Interviewer: Which surface of the target, the alphaproteobacterial ubiquinone biosynthesis protein UbiB, does this nanobody cover?

Designer: A largely helical face, with a hydrophobic patch beside charged side chains. Structures and effects here come from a prediction model, not from binding measurements.

Interviewer: The target sequence is MQSRIIRRILRVNHAGEHGAVAIYSAQLTNARRAQADLVPWLEETLAHEQRHRNLFRDAMPTRAAKPCRMMFVWSFGGAVLGALTAVFGRTGIYVCTAAVERTVHRHLVEQIAFLDEADPPLSKIVRDILVEEDAHLAHAEARHNPNGLFARSLGALVSGATEALIFLSTRGDSLSLKGAMAAR

The starting nanobody, numbered sequentially, is QVQLVESGGGSVQAGGSLRLSCAASGQLSDGYIVGWFRQAPGKEREGVAALLIEISLPYYADSVKGRFTVSLDNAKNTVYLQMNSLKPEDTALYYCAAMENFGSSWVYPGGYDYWGQGTQVTVSA

The predicted pose of the binder on its target:
């Protein structure tokens, strides 16, 4: 049972990083044209997400895990989310990052709580990634009003879309996974 | 609802050490982040360190990394901030704060739901 949970964690995390790559790629395309000062941060953040995706992919073989079969849902959903939030310019980009990173944070904390006993080497990988994701959140929060009505409303929509992508791409496995990890 | 009480502040010479305590009156459940903030006169409150309780994950500002250590004593329901190699620029009023559920980054004061009254730390040259 623990082995199946570990494989599901790897699958959802790898797919999620794939989606994040698509978000930042779409935002970067817009920023090169309209918000040039954001380009360095978007390039750095995109590189972090690509590295995270590789870390999860590389952790799969020794645990008999395979990539999500719904990767195209993550990349398409991410690209749409990235493009739509970029329409709102600098503020939309930062609100999107903050909402995604808050959602990702919650999922990663739940996984780390389980992995600390079940797979300590993987737990360390997830912990290191969480620290980087929280730095993205801190950067975004410092550069927009996180408590404004726009930020809260768009943020809620982005968070909902992110959870929906997780649910649809895993056929509800994320809810079952949370339950299984909590029961431990 | 949680009440937070800081203690352990005081005066010390540069290079010295102090240990701050943040005692919680209610149970710090798994979802809490306990943060340490400081505010020098005329400056904005800044994040120093934090601890995500559920997974014992510490966070540190770059200015204190390697010198300060945050920890939890579950039996006493108390979070500690061990401050080593203190510098005069560490002089400030130090606050303990708790975020009941993660909703913002650890450095953002506006994300914290409960605050202590503060304890003064003074580091003389």

What happens with p.Phe102Gln, p.Ser104His and p.Ser105Lys in the binder's CDR3?

Designer: A large predicted loss. Originally, binder Phe102 rests against target Arg102, His105 and Leu137, and binder Ser105 hydrogen-bonds to target Glu141. The mutant cannot be placed reliably, and no single mutation can be blamed.

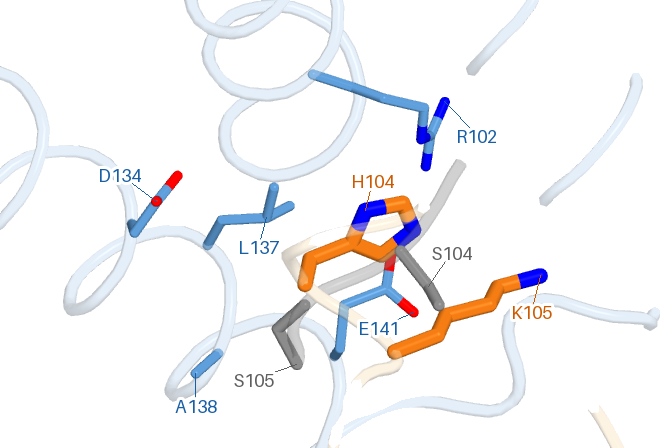
Mutations p.Ser104His and p.Ser105Lys near target Arg102, Leu137 and Glu141, with old side chains gray, new ones orange and target residues blue. Only one of the repeated predictions is pictured each time, with dashes for its possible hydrogen bonds; only those that persist from model to model count as bonds in the text.

Interviewer: And p.Ser104Glu alone?

Designer: Predicted binding is greatly reduced. The serine only grazes target Glu141, whereas glutamate brings a like charge close. Repulsion probably explains why binder Ser105 loses its side-chain bond to Glu141.

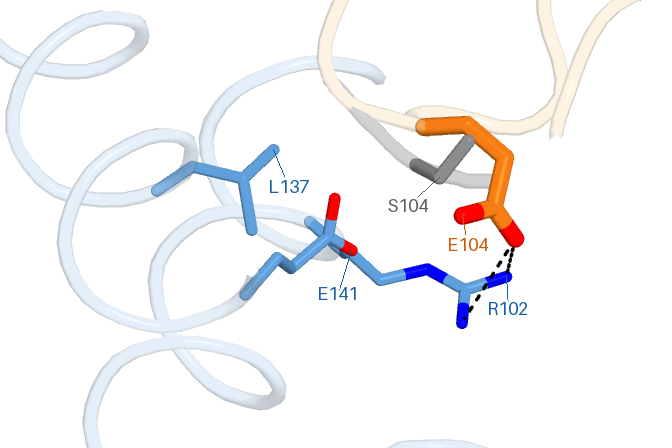
Mutation p.Ser104Glu with target Arg102, Leu137 and Glu141.

Interviewer: How about p.Ile55Leu in CDR2 with p.Phe102His?

Designer: That mutant is far less likely to bind, by the model. Leucine keeps target Val109 and Ile112 but loses Ala113 and a backbone hydrogen bond to Arg127. The more polar histidine finds no lasting partner, and the binder shifts. Either mutation could be responsible.

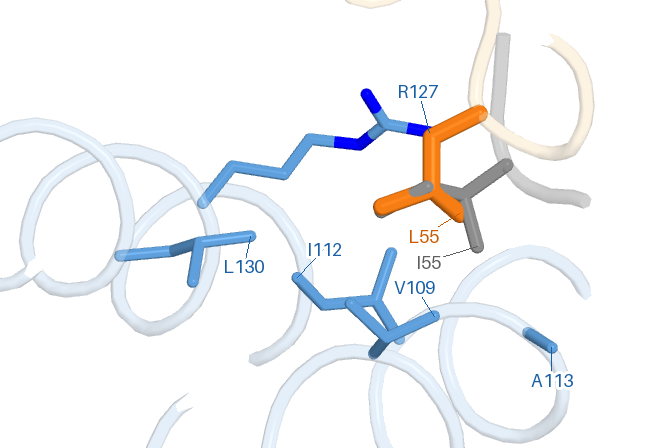
Mutation p.Ile55Leu with target Val109, Ile112, Ala113 and Arg127.

Interviewer: What of p.Leu52Pro in CDR2 with p.Phe102Tyr?

Designer: Predicted binding is improved, and this becomes the parent sequence. Proline gives up leucine's contact with target Val109, while tyrosine lies against target His105 and Val109 and hydrogen-bonds to Asp134. A ring with a hydroxyl may suit this partly polar spot, but several nearby bonds rearrange and neither mutation is isolated.

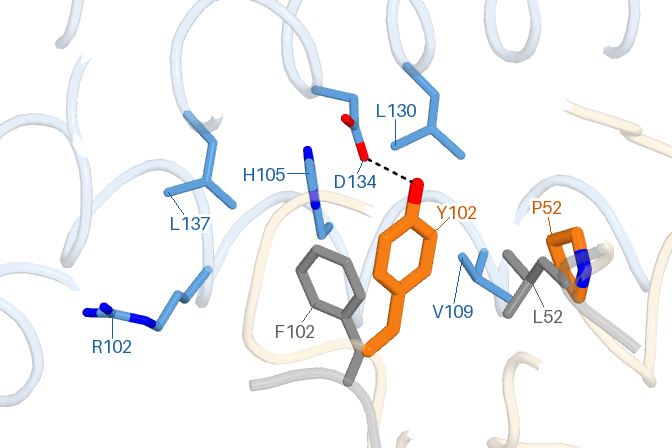
Mutations p.Phe102Tyr and p.Leu52Pro with target His105, Val109 and Asp134.

Interviewer: Does p.Ile55Val change anything?

Designer: It is predicted to impair binding. Valine still touches target Ile112 and Ala113 but misses Val109, suggesting it is too short to span the hydrophobic patch.

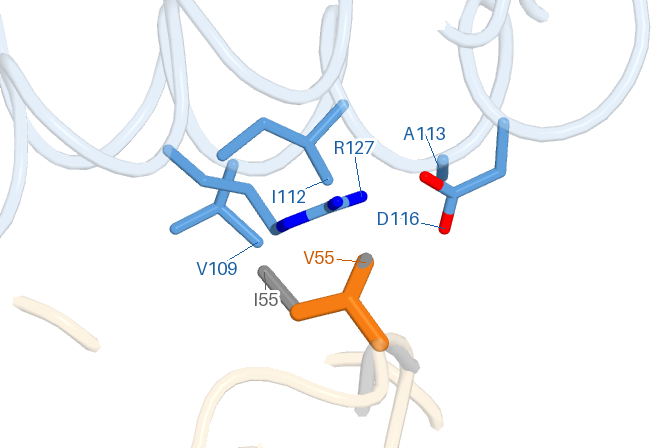
Mutation p.Ile55Val with target Val109, Ile112 and Ala113.

Interviewer: And p.Tyr108Arg in CDR3?

Designer: The predicted loss is large. Tyrosine leans on target Glu141 and Pro146; with arginine, no dependable arrangement emerges. A nearby acid apparently does not guarantee that a positive charge helps.

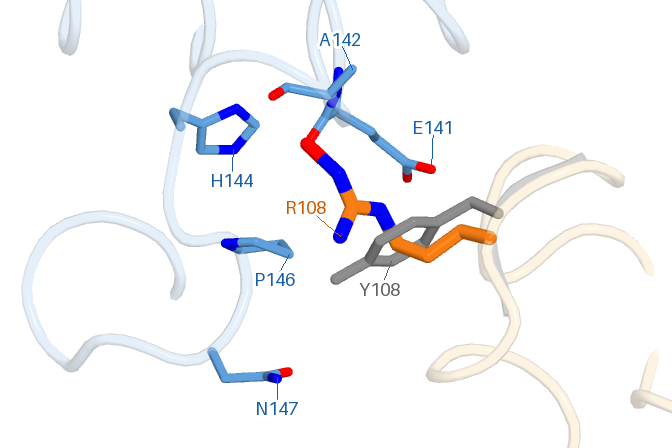
Mutation p.Tyr108Arg with target Glu141, Pro146 and Asn147.

Interviewer: What about p.Gly31Phe in CDR1?

Designer: Predicted binding is reduced. Neither residue holds on to the target, so the effect seems indirect. Binder Tyr32 gains a hydrogen bond to target His105, but binder Ser104 loses one to target Glu141, and some packing on target Val109 and Ala113 goes.

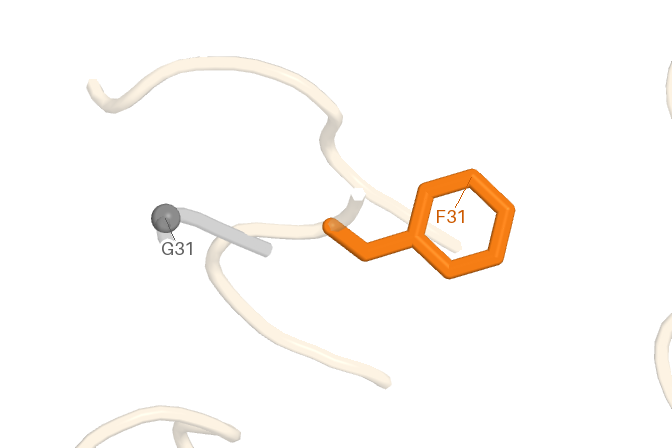
Mutation p.Gly31Phe, with the old binder laid onto the new pose and no target residue close enough to draw.

Interviewer: Take p.Tyr59Ala, p.Ser105Arg and p.Trp106Leu together.

Designer: They are predicted to impair binding severely. In the parent sequence, Tyr59 covers target Val131 and Asp134, while Ser105 and the Trp106 backbone hydrogen-bond to that aspartate. The mutant's position is uncertain; removing a ring or crowding the serine's site might contribute.

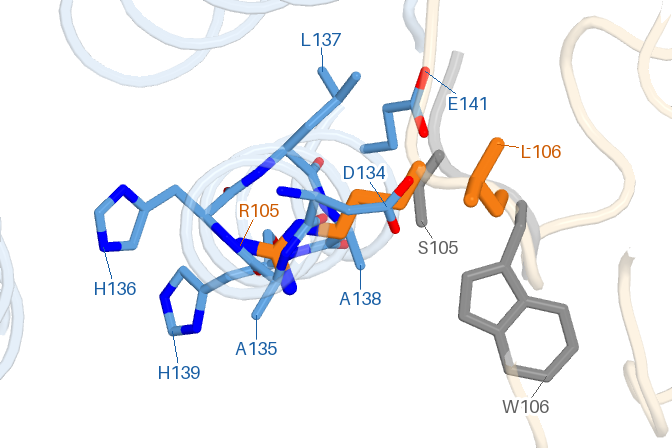
Mutations p.Ser105Arg and p.Trp106Leu, laid onto the parent's pose, with target Asp134, Leu137 and Glu141.

Interviewer: And p.Ser56Gly, p.Glu100Asp and p.Asp113Tyr?

Designer: Predicted binding falls sharply, with no trustworthy placement. Of these binder residues, only Ser56 has a regular contact, a backbone hydrogen bond to target Arg127. Glycine could make that too, so the contacts leave this unexplained.

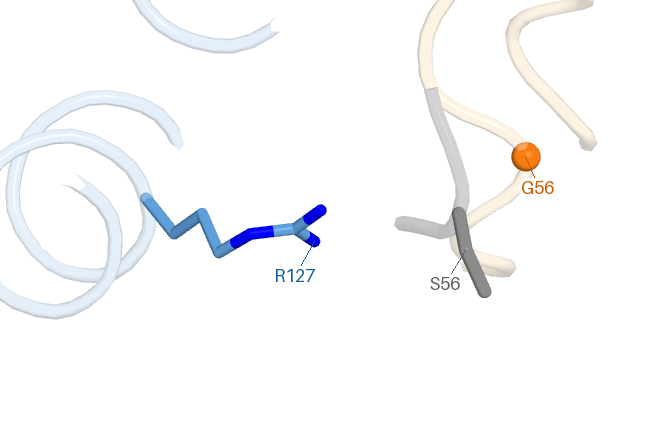
Mutation p.Ser56Gly, laid onto the parent's pose, with target Arg127.

Interviewer: How does the mutant with p.Gly31Phe, p.Pro52Leu and p.Tyr108Asn fare?

Designer: It is more likely to bind, by the model, and becomes the parent sequence. Restored Leu52 meets target Val109, while Asn108 leaves target Pro146 and just brushes Glu141. Phe31 stays off the target, though binder Tyr32 again bonds to target His105. Since p.Gly31Phe alone is a predicted loss, context seems to matter; the credit cannot be divided.

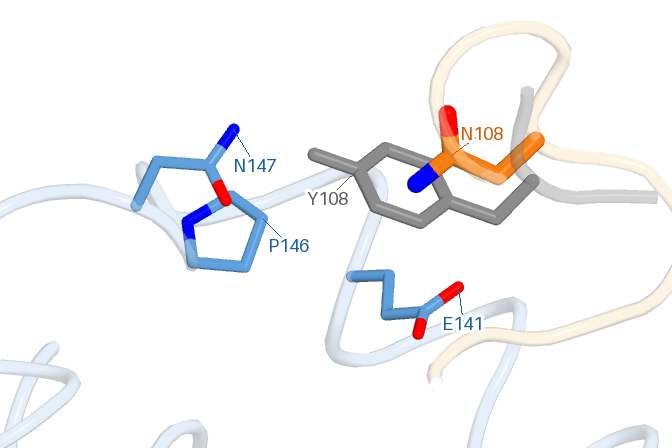
Mutation p.Tyr108Asn with target Glu141, Pro146 and Asn147.

Interviewer: What does p.Leu57Gly in CDR2 do?

Designer: It brings a large predicted loss. Leucine sits against target Arg127, Leu130 and Val131, and glycine has no side chain to replace it. Binder Ile55 also leaves target Ile112 and Ala113, so Leu57 probably steadies the loop.

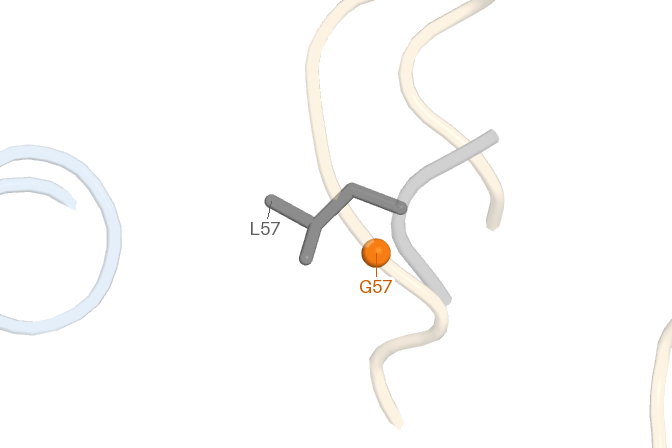
Mutation p.Leu57Gly, with the old binder laid onto the new pose and no target residue near enough to show.

Interviewer: And p.Glu54Tyr, in the same loop?

Designer: A predicted gain, carried forward in the parent sequence. Glutamate hardly reaches target Val109 and Ala113, whereas tyrosine settles against both. A broad ring plausibly suits those nonpolar side chains better than a charge does.

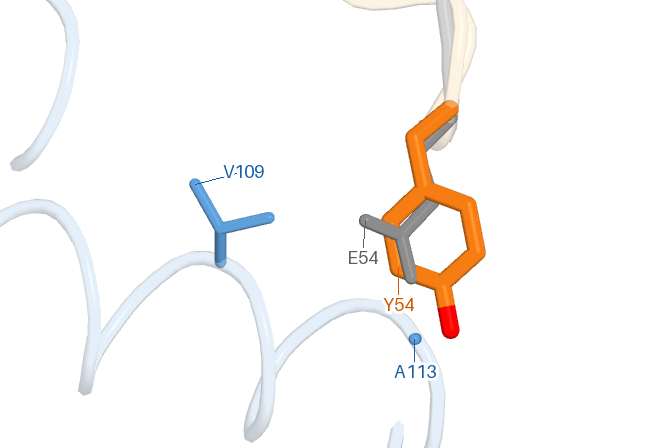
Mutation p.Glu54Tyr with target Val109 and Ala113.

Interviewer: What about p.Ile33Gly, p.Tyr54Glu and p.Ser56Asp?

Designer: Predicted binding is reduced. Binder position 33 stays off the target, and position 56 only skims target Arg127 either way. The reversion at 54 weakens packing on target Val109 and Ala113, a likely contributor given that position's single mutant.

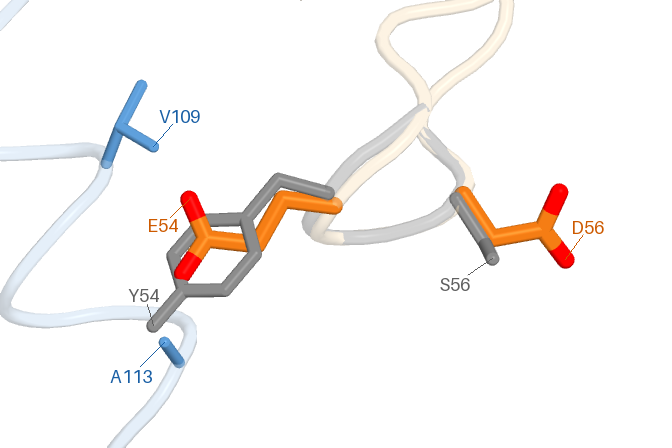
Mutations p.Tyr54Glu and p.Ser56Asp with target Val109 and Ala113.

Interviewer: And p.Ser105Asp?

Designer: The model makes it much less likely to bind. Serine nestles against target Leu137 and Ala138, hydrogen-bonding to Asp134 and, through its backbone, Glu141. Aspartate keeps none of this, presumably repelled by both acids.

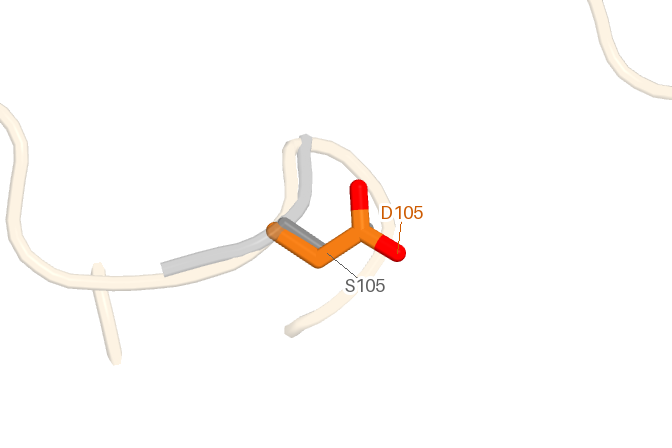
Mutation p.Ser105Asp, with the old binder laid onto the new pose and no target residue within drawing range.

Interviewer: How about p.Tyr102Asn with p.Ser104Asp?

Designer: Together they are predicted to impair binding greatly. Tyrosine's packing on target Arg102 and His105 gives way to a glancing contact with Arg106, and binder Asp104 puts negative charge beside target Glu141. Both plausibly hurt.

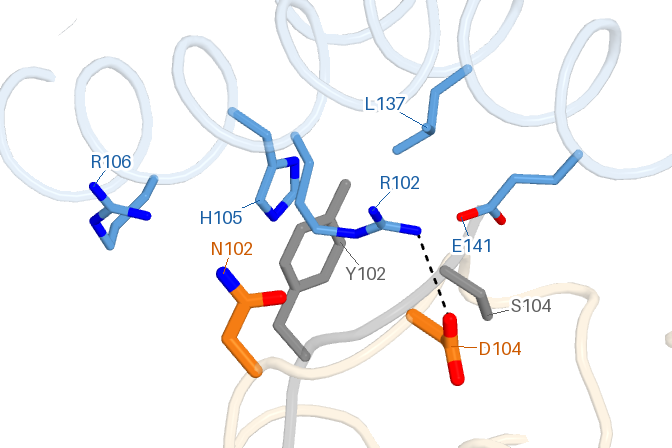
Mutations p.Tyr102Asn and p.Ser104Asp with target Arg102, His105, Arg106 and Glu141.

Interviewer: And p.Ser104Asp with p.Ser105Asp?

Designer: Another large predicted loss. The model cannot settle on a binding position, but replacing serines with acids near target Asp134 and Glu141 suggests repulsion again.

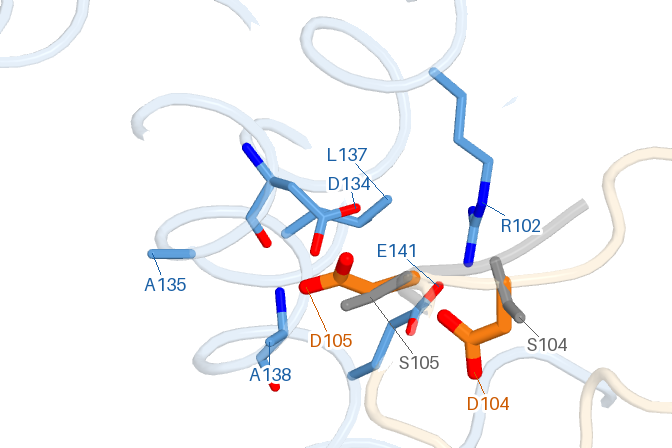
Mutations p.Ser104Asp and p.Ser105Asp, laid onto the parent's pose, with target Asp134 and Glu141.

Interviewer: What happens with p.Leu52Phe?

Designer: Predicted binding is reduced. Leucine now only lightly touches target His105, Val109 and Leu130. Phenylalanine presses on His105 and Leu130, but binder Leu57 loses target Arg127, so the extra bulk may disturb its neighbor.

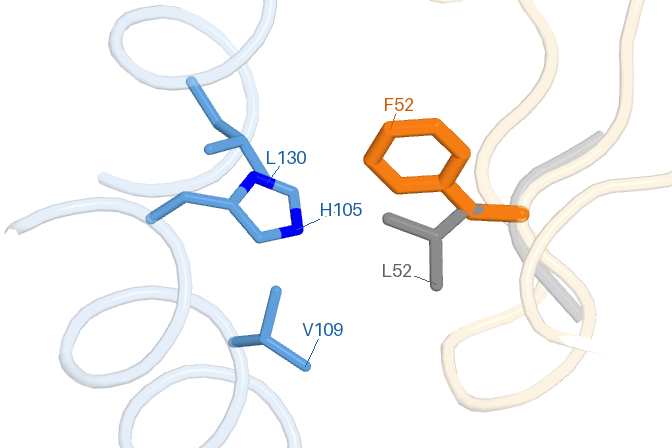
Mutation p.Leu52Phe with target His105, Val109 and Leu130.

Interviewer: Which design comes out best overall?

Designer: The one carrying p.Gly31Phe, p.Glu54Tyr, p.Phe102Tyr and p.Tyr108Asn, a large predicted gain over the start, with a confidently modelled interface. Its sequence is QVQLVESGGGSVQAGGSLRLSCAASGQLSDFYIVGWFRQAPGKEREGVAALLIYISLPYYADSVKGRFTVSLDNAKNTVYLQMNSLKPEDTALYYCAAMENYGSSWVNPGGYDYWGQGTQVTVSA

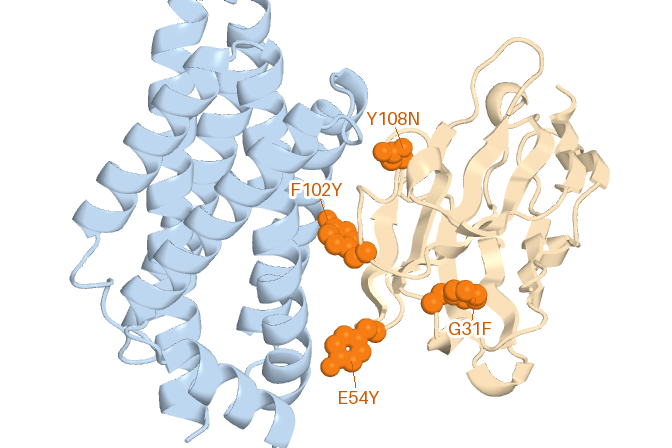
The final complex, with the target pale blue, the binder pale orange and side chains that differ from the start as orange spheres.

Interviewer: So what does this target want from a binder?

Designer: In CDR2, the predictions favor rings and hydrophobic side chains: Tyr54 and Ile55 over target Val109 and Ala113, Leu57 against target Leu130 and Val131, and Tyr59 over target Val131 and Asp134.

In CDR3, they favor an aromatic at 102 against target Arg102 and His105, and small, neutral serines at 104 and 105, with Ser105 hydrogen-bonding to target Asp134 and Glu141. Binder Tyr32 and Asn108 add hydrogen bonds to target His105 and Glu141 respectively, though neither bond's value is isolated.

They argue against acids at binder positions 104 and 105, shorter side chains at 55 and 57, phenylalanine at 52 and arginine at 108.